Designing a minibinder against a winged helix-turn-helix transcriptional regulator

The target was a winged helix-turn-helix transcriptional regulator from Actinomycetes, possibly a single domain of it.

Target sequence: MSEVERSSQIEECRRIAASWTPVLHALANEERLLIALWLAGSECTVRELEQVTGLRQSLVSYHLQALRKAGLVSASPVGRSNQYRLAHAKLDQLATLIGNLEPETD

Starting binder sequence: NELEELLREFRRIARTGSIEELIRALVRFLKMLIRVFEEFESGENSAEARRRLKKLIRDFSRLYRRAIRRIRRRRRRAR

The two are predicted to dock like this:
Amino acid sequence: MSEVERSSQIEECRRIAASWTPVLHALANEERLLIALWLAGSECTVRELEQVTGLRQSLVSYHLQALRKAGLVSASPVGRSNQYRLAHAKLDQLATLIGNLEPETD
Amino acid sequence: NELEELLREFRRIARTGSIEELIRALVRFLKMLIRVFEEFESGENSAEARRRLKKLIRDFSRLYRRAIRRIRRRRRRAR
């Protein structure tokens, strides 16, 4: 590998790390990660997240805002509420960043 | 090493632990991953850091999938 190619790969890796660090910070909180994992299985309203997490509405809303700012969730209206969903593409991008090298096992 | 110890703990928790224990372990893992990413951002080299990053991303994907399976089981009981 030439020095130019090596330098370009290093710069690309630094750029990738910088773009993902805020996303990781948003997930590195027990309450926010729990919310994200519930959303990974199904779209939820704030009320449903209150019920499953035991957190008050204002705290659930605060965490959803932080996740949305990081690009991890989006919201759409359903009746008089918002339904939140996980941005799976963002997490899939992280998982495939270096390639899918997971061993196949049951 | 911290990563290996965390993965041993996580495997134990995945078998017998609560969802709360699993979440705490995942947060610890994410904090380790953040430290690696921040070290990488500061201009530290390189092939070794890239190999570490690749391994961490793979390990995270495995942990994430186990967490999802545990939450799906909790949902079925909550019906």

All structures and binding effects described here were predicted by computation, not measured.

Trial 1 changed the binder's I to V at position 23 and Y to W at position 64, and the design ranked higher. V23, on the binder's second helix, kept the target's E30, L33 and L34 but lost L37. On the third helix, W64 retained the target's L37 and L91 and traded A40 for L33, A36 and L86. The broader ring plausibly covered this nonpolar patch better, although neither edit was tested alone. This design became the template.

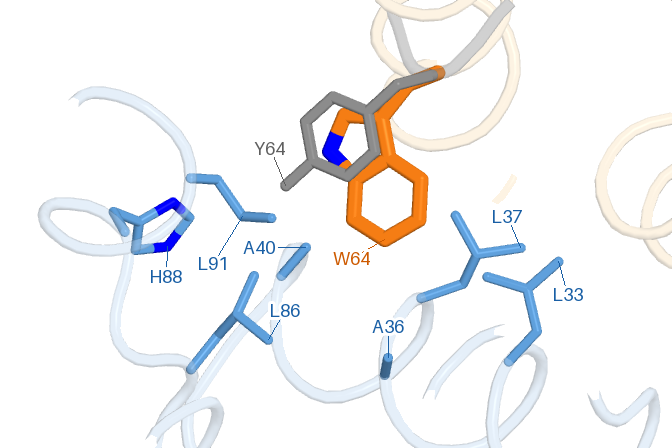
Y to W at position 64 near target L33, A36, L37, L86 and L91, with the old side chain gray, the new one orange and target residues blue. In every panel, a dashed line is a polar contact in that particular model; only those that persist from model to model count as bonds in the text.

Trial 2 combined E to Y at position 38, L to F at position 53 and A to F at position 67. The design ranked far lower and was dropped. Binder L53 and A67 had touched the target's I98 and L37, respectively, while E38 grazed its H25. Three added rings may have crowded the interface, but the new complex was too uncertain to interpret.

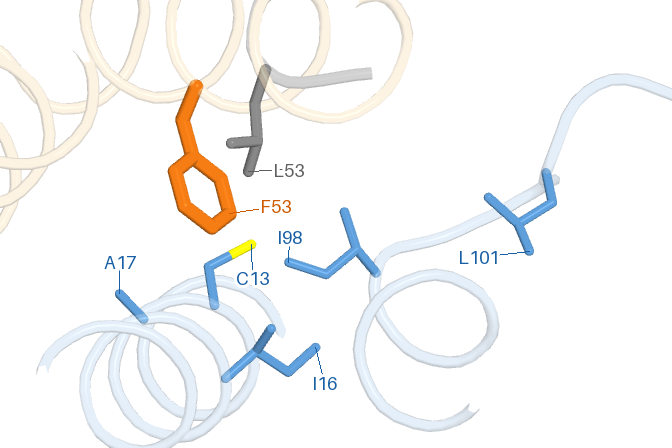
L to F at position 53, with target C13, I98 and L101.

In trial 3, the edits were E to A at position 41, K to R at position 54 and S to F at position 61. Computed binding went up. Binder S61 had made no lasting contact, whereas F61 lay against the target's L91, L94 and A95. R54 settled along the target's I98, L101 and E102, a stretch the lysine had only brushed. A41 kept target A17 but gave up A18 and a hydrogen bond to T21. The added nonpolar contact probably outweighed those losses, and all three edits entered the template.

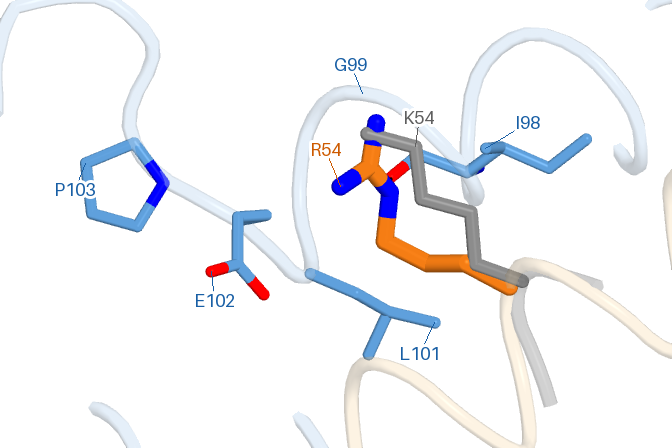
K to R at position 54, with target I98, L101 and E102.

Trial 4 made three edits: E to D at position 38, F to M at position 40 and F to Y at position 60. The modelled interaction became much weaker, so the template stood. The shorter D38 no longer reached the target's T21, M40 kept its C13 but lost L101, and Y60 left its L94. With every edited residue losing a contact, none could be singled out.

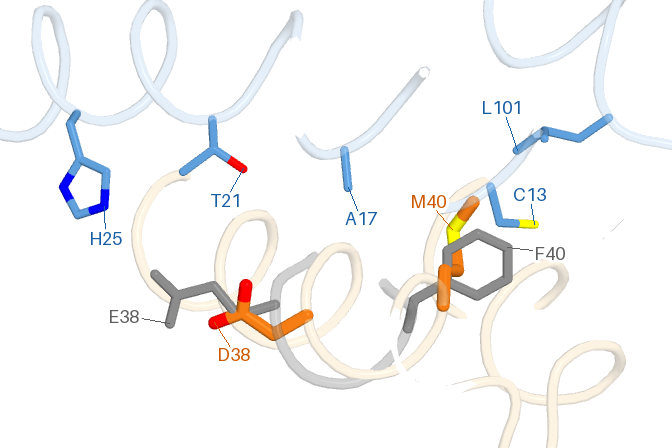
F to M at position 40 and E to D at position 38, with target C13, T21 and L101.

Trial 5, A to R at position 47 with I to V at position 68, was predicted to be neutral. Binder R47 formed a salt bridge with the target's E104 where alanine had offered nothing, and V68 touched target A40 just as isoleucine had. Salt bridges near a flexible chain end often add little, which may apply here. Neither edit was kept.

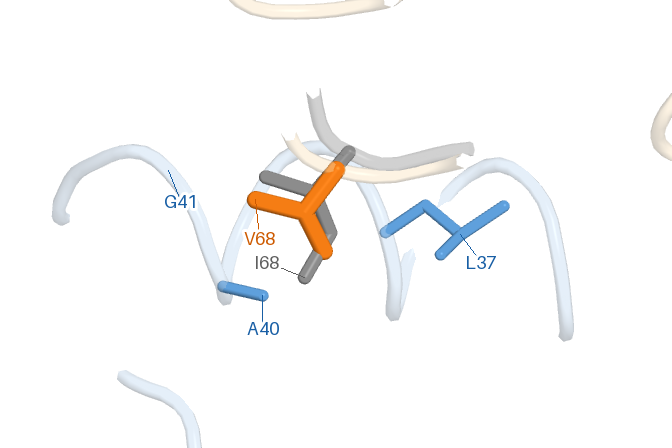
I to V at position 68, with target L37, A40 and G41.

Trial 6 introduced L to A at position 30, R to S at position 62 and R to I at position 75. Computed binding went down, and the edits were discarded. Binder L30 had spanned the target's L27, A28 and L33, but alanine reached only A28. Position 62 stayed out of the interface, and I75 kept target W38 while adding G41. Lost nonpolar contact at position 30 seemed the likeliest cause.

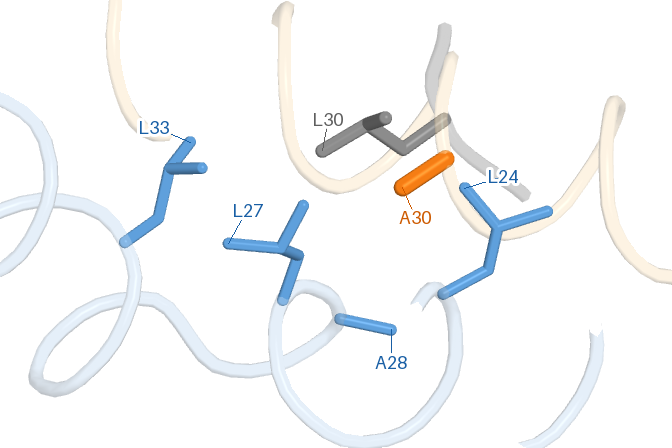
L to A at position 30, with target L27, A28 and L33.

Trial 7 changed L to E at position 53, R to L at position 54 and I to D at position 71. It ranked far below the template, which was retained. Binder L53 and R54 had both met the target's L101, and I71 had rested against its L37 and W38. No reliable complex emerged, perhaps because two carboxylates now faced nonpolar surfaces that could not replace their bonds to water.

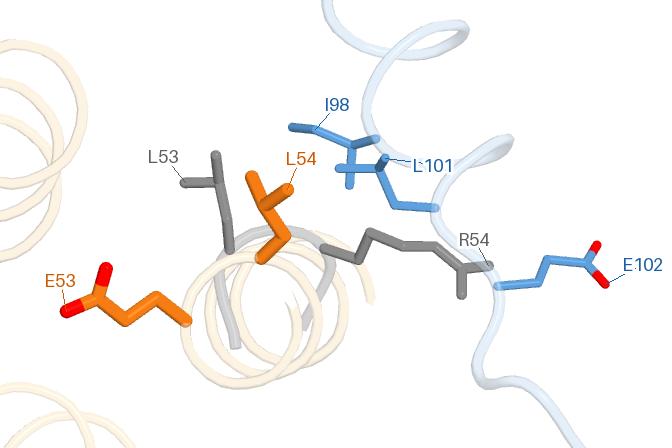
R to L at position 54 and L to E at position 53, with target I98, L101 and E102.

Trial 8 brought together F to Q at position 37, N to Y at position 45 and I to V at position 71. The set was predicted to be strongly deleterious and was rejected. Binder F37 had nestled among the target's A17, W20, L24 and L94. Glutamine hydrogen-bonded to the A17 backbone and T21 but abandoned the other three, probably a poor trade in so nonpolar a site. Neither Y45, in a binder loop, nor V71 held a consistent contact.

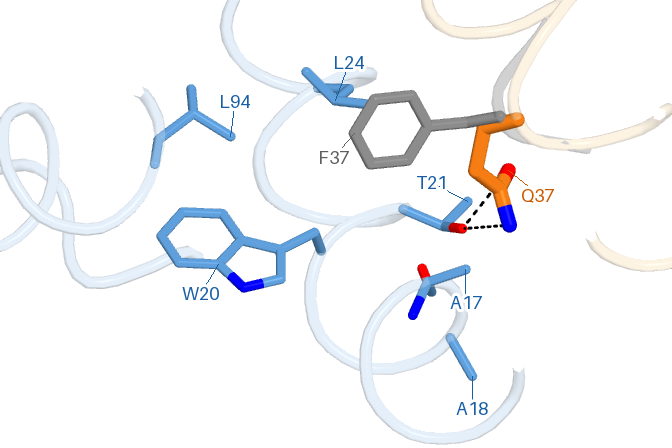
F to Q at position 37, with target A17, W20, T21, L24 and L94.

With L to Y at position 53 and R to Q at position 58, trial 9 left computed binding about level. Binder Y53 moved from the target's L101 to I98 and hydrogen-bonded to the backbone of its L94, L97 and I98. Meanwhile Q58 lost target I98, and binder F40 and R54 lost L101. Gains and losses may have cancelled, and the template was unchanged.

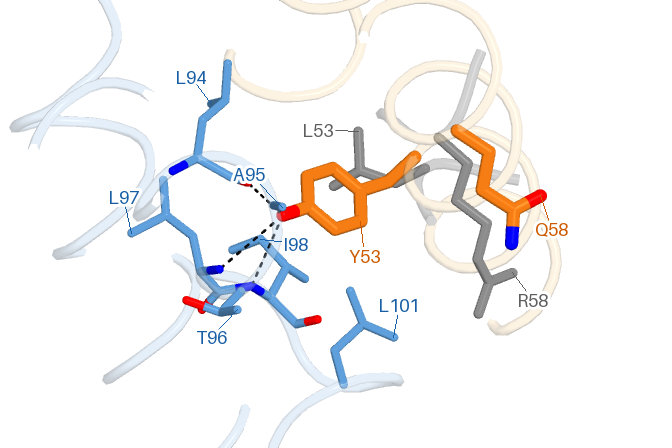
L to Y at position 53 and R to Q at position 58, with target L94, L97, I98 and L101.

Trial 10 paired A to R at position 47 with I to V at position 71. It ranked about the same and was not adopted. This time binder R47 found no salt bridge, while V71 preserved the contacts with target L37 and W38. Valine thus seemed adequate, pointing to the other edits as the cause of the drop in trial 8.

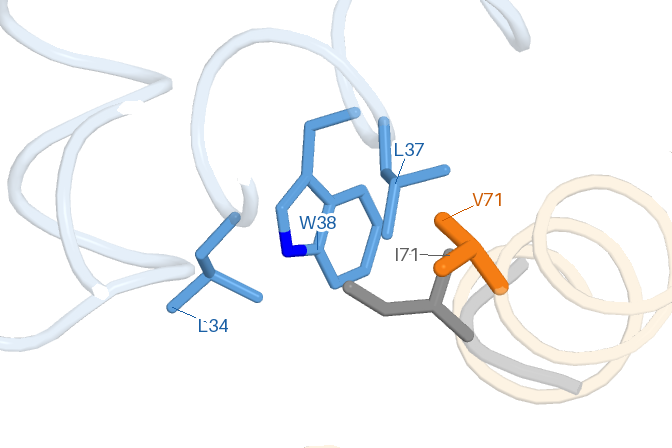
I to V at position 71, with target L34, L37 and W38.

Trial 11 changed F to W at position 37, F to W at position 61 and A to F at position 67. The modelled interaction weakened sharply, and the template stayed. Binder W37 kept its neighbors and added the target's L97 and a hydrogen bond to the A17 backbone. W61 lost target A95, F67 still touched target L37, and binder L33 and F60 lost their contacts. These shifts did not explain so large a drop, though the combined bulk may have strained the fit.

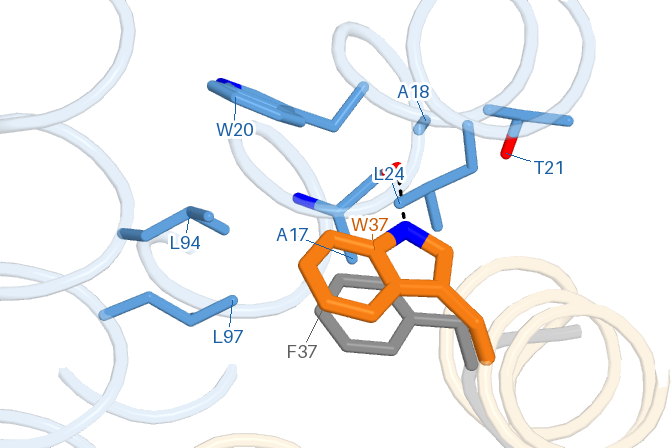
F to W at position 37, with target A17, W20, L24, L94 and L97.

In trial 12, L to K at position 26 and F to Y at position 37 sent computed binding far down. Both were discarded. Binder L26 had leaned on the target's L33, and F37 had occupied the site beside its W20 and L24. A charge and a hydroxyl could each be costly to bury there, but the binder's placement was too doubtful to tell.

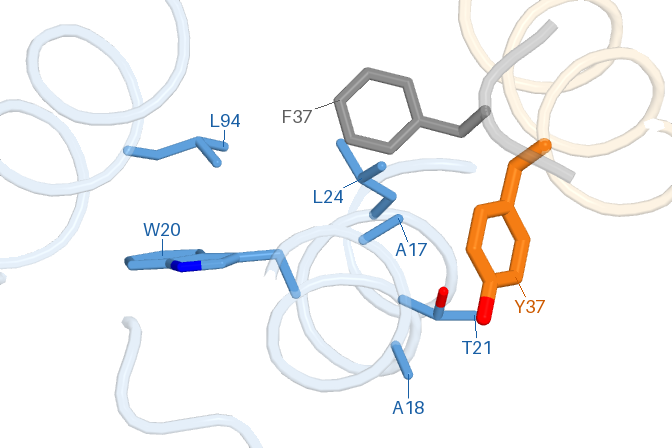
F to Y at position 37, with target A17, W20, L24 and L94.

Trial 13 made the edits L to A at position 33, I to P at position 34 and F to E at position 37. It ranked far lower, leaving the template in place. All three original binder residues had touched the target's L24, and no trustworthy arrangement replaced them. Proline probably disrupted the second helix, while alanine removed nonpolar bulk and glutamate brought charge to a greasy site.

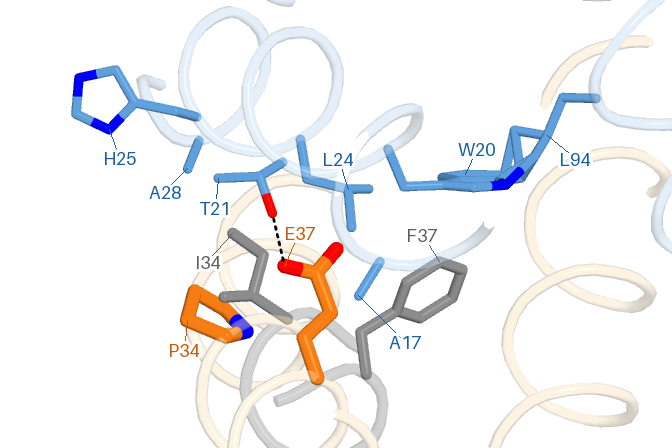
F to E at position 37 and I to P at position 34, with target W20, L24 and H25.

Trial 14 combined I to E at position 34, F to M at position 61 and R to E at position 72. The predicted effect was neutral, and nothing was carried forward. Binder E34 still met the target's L24 and H25, suggesting room for charge beside the histidine. M61 retained only target L94, and E72 lost target G41, apparently at little net cost.

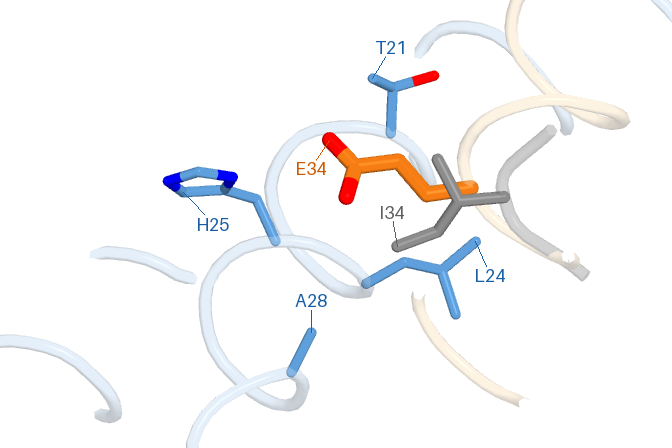
I to E at position 34, with target L24 and H25.

For trial 15, the edits were F to I at position 37 and F to Y at position 61. The modelled interaction held steady, as did the template. Binder I37 kept only the target's A17. Y61 retained the target's L91, L94 and A95, hydrogen-bonded to their backbone and added D92. Either these gains compensated, or position 37 needed nonpolar character more than a ring.

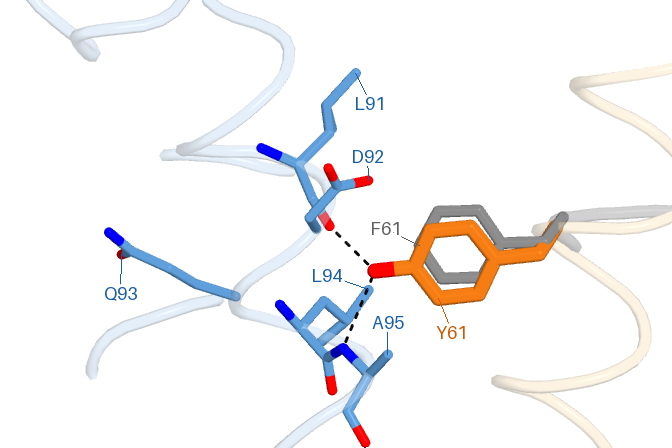
F to Y at position 61, with target L91, D92, L94 and A95.

Trial 16, A to L at position 41 with I to Q at position 57, was predicted to be deleterious and was set aside. Binder L41 extended beyond the target's A17 to R14 and A18, while Q57 kept target I98 but swapped L94 for A95. Binder F37 also lost target W20. An amide may have suited this nonpolar surface poorly, or leucine may have displaced its neighbors.

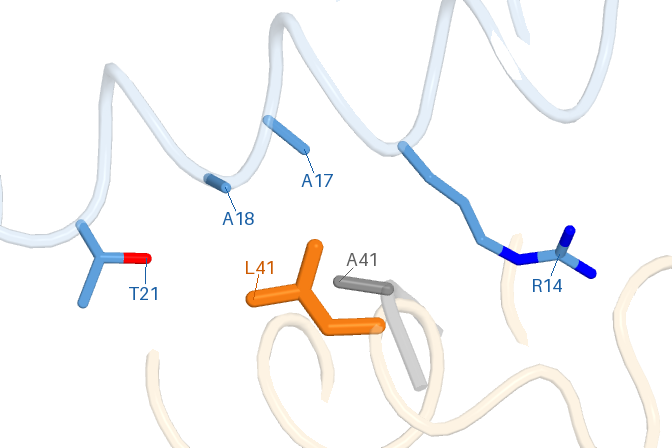
A to L at position 41, with target R14, A17 and A18.

Trial 17 changed R to M at position 58 and F to Y at position 60. Computed binding fell steeply, and neither edit was kept. Binder M58 lost the target's I98, and Y60 lost its L94. Because trial 9 had tolerated losing the position 58 contact, and trial 4 had also contained Y60, the added hydroxyl was the stronger suspect.

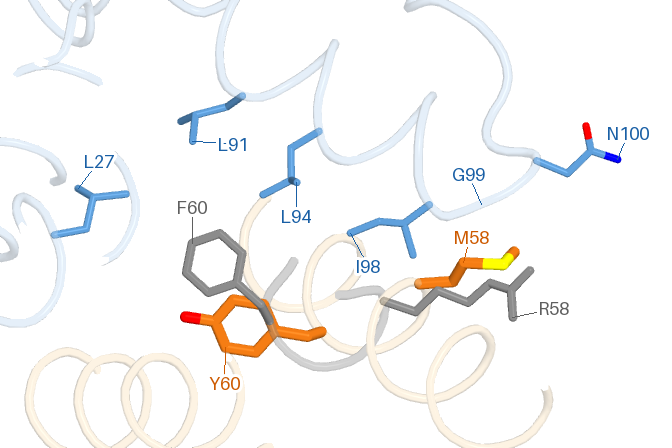
R to M at position 58 and F to Y at position 60, with target L94 and I98.

Trial 18 introduced L to M at position 26, N to V at position 45 and W to F at position 64. It ranked level with the template and did not replace it. Binder M26 kept the target's L33, and V45 gained its I10 and R14. F64 held target L37 and L91 while exchanging A36 for A40 and L86, so a smaller ring seemed sufficient.

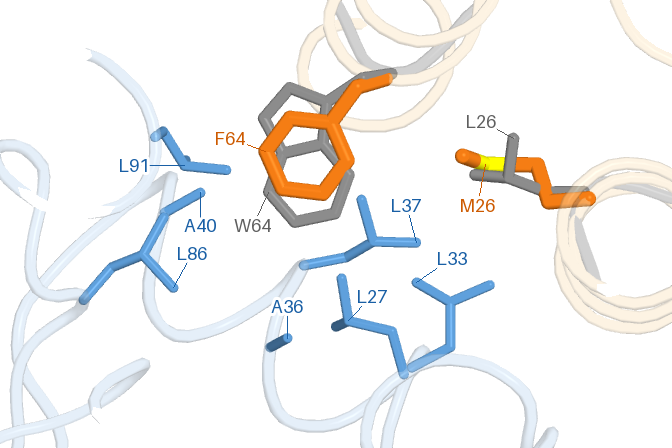
W to F at position 64 and L to M at position 26, with target L33, L37, L86 and L91.

The best design overall was the template from trial 3, carrying V23, A41, R54, F61 and W64. It ranked far higher than the start, and its interface was predicted with confidence.

Final binder sequence: NELEELLREFRRIARTGSIEELVRALVRFLKMLIRVFEEFASGENSAEARRRLRKLIRDFFRLWRRAIRRIRRRRRRAR

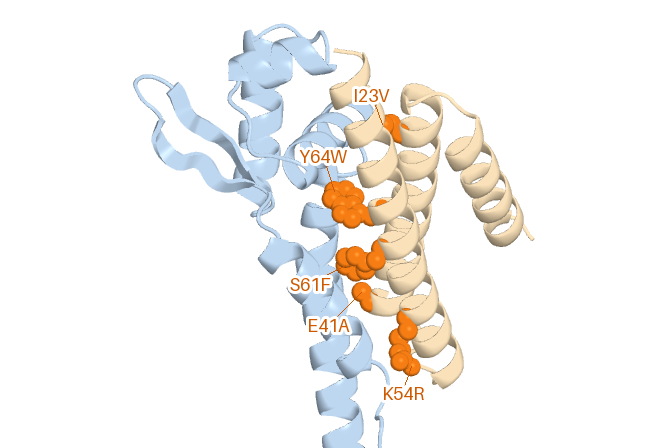
The whole final complex, with the target pale blue, the binder pale orange and side chains that differ from the start as orange spheres.

The predictions favored a largely nonpolar face across two binder helices, although every trial combined edits and so left individual preferences as inferences. On the second helix, they favored L or M at position 26 and L at position 30 against the target's L33, and F, or possibly I, at position 37 by its A17, W20 and L24. On the third, they favored I57 and F60 against target L94, with F, Y or M at position 61 and R54 along target I98 and L101. W or F suited position 64 between target L37 and L91, and I or V suited position 71 by target W38.

Designs with Q, E, Y or W at binder position 37, Y at 60, F at 67, K at 26, E at 53, D at 71 or P at 34 all ranked far lower, making those residues ones to avoid. New hydrogen bonds and a peripheral salt bridge brought no clear predicted gain. The models favored close nonpolar contact, without buried charge or excess bulk.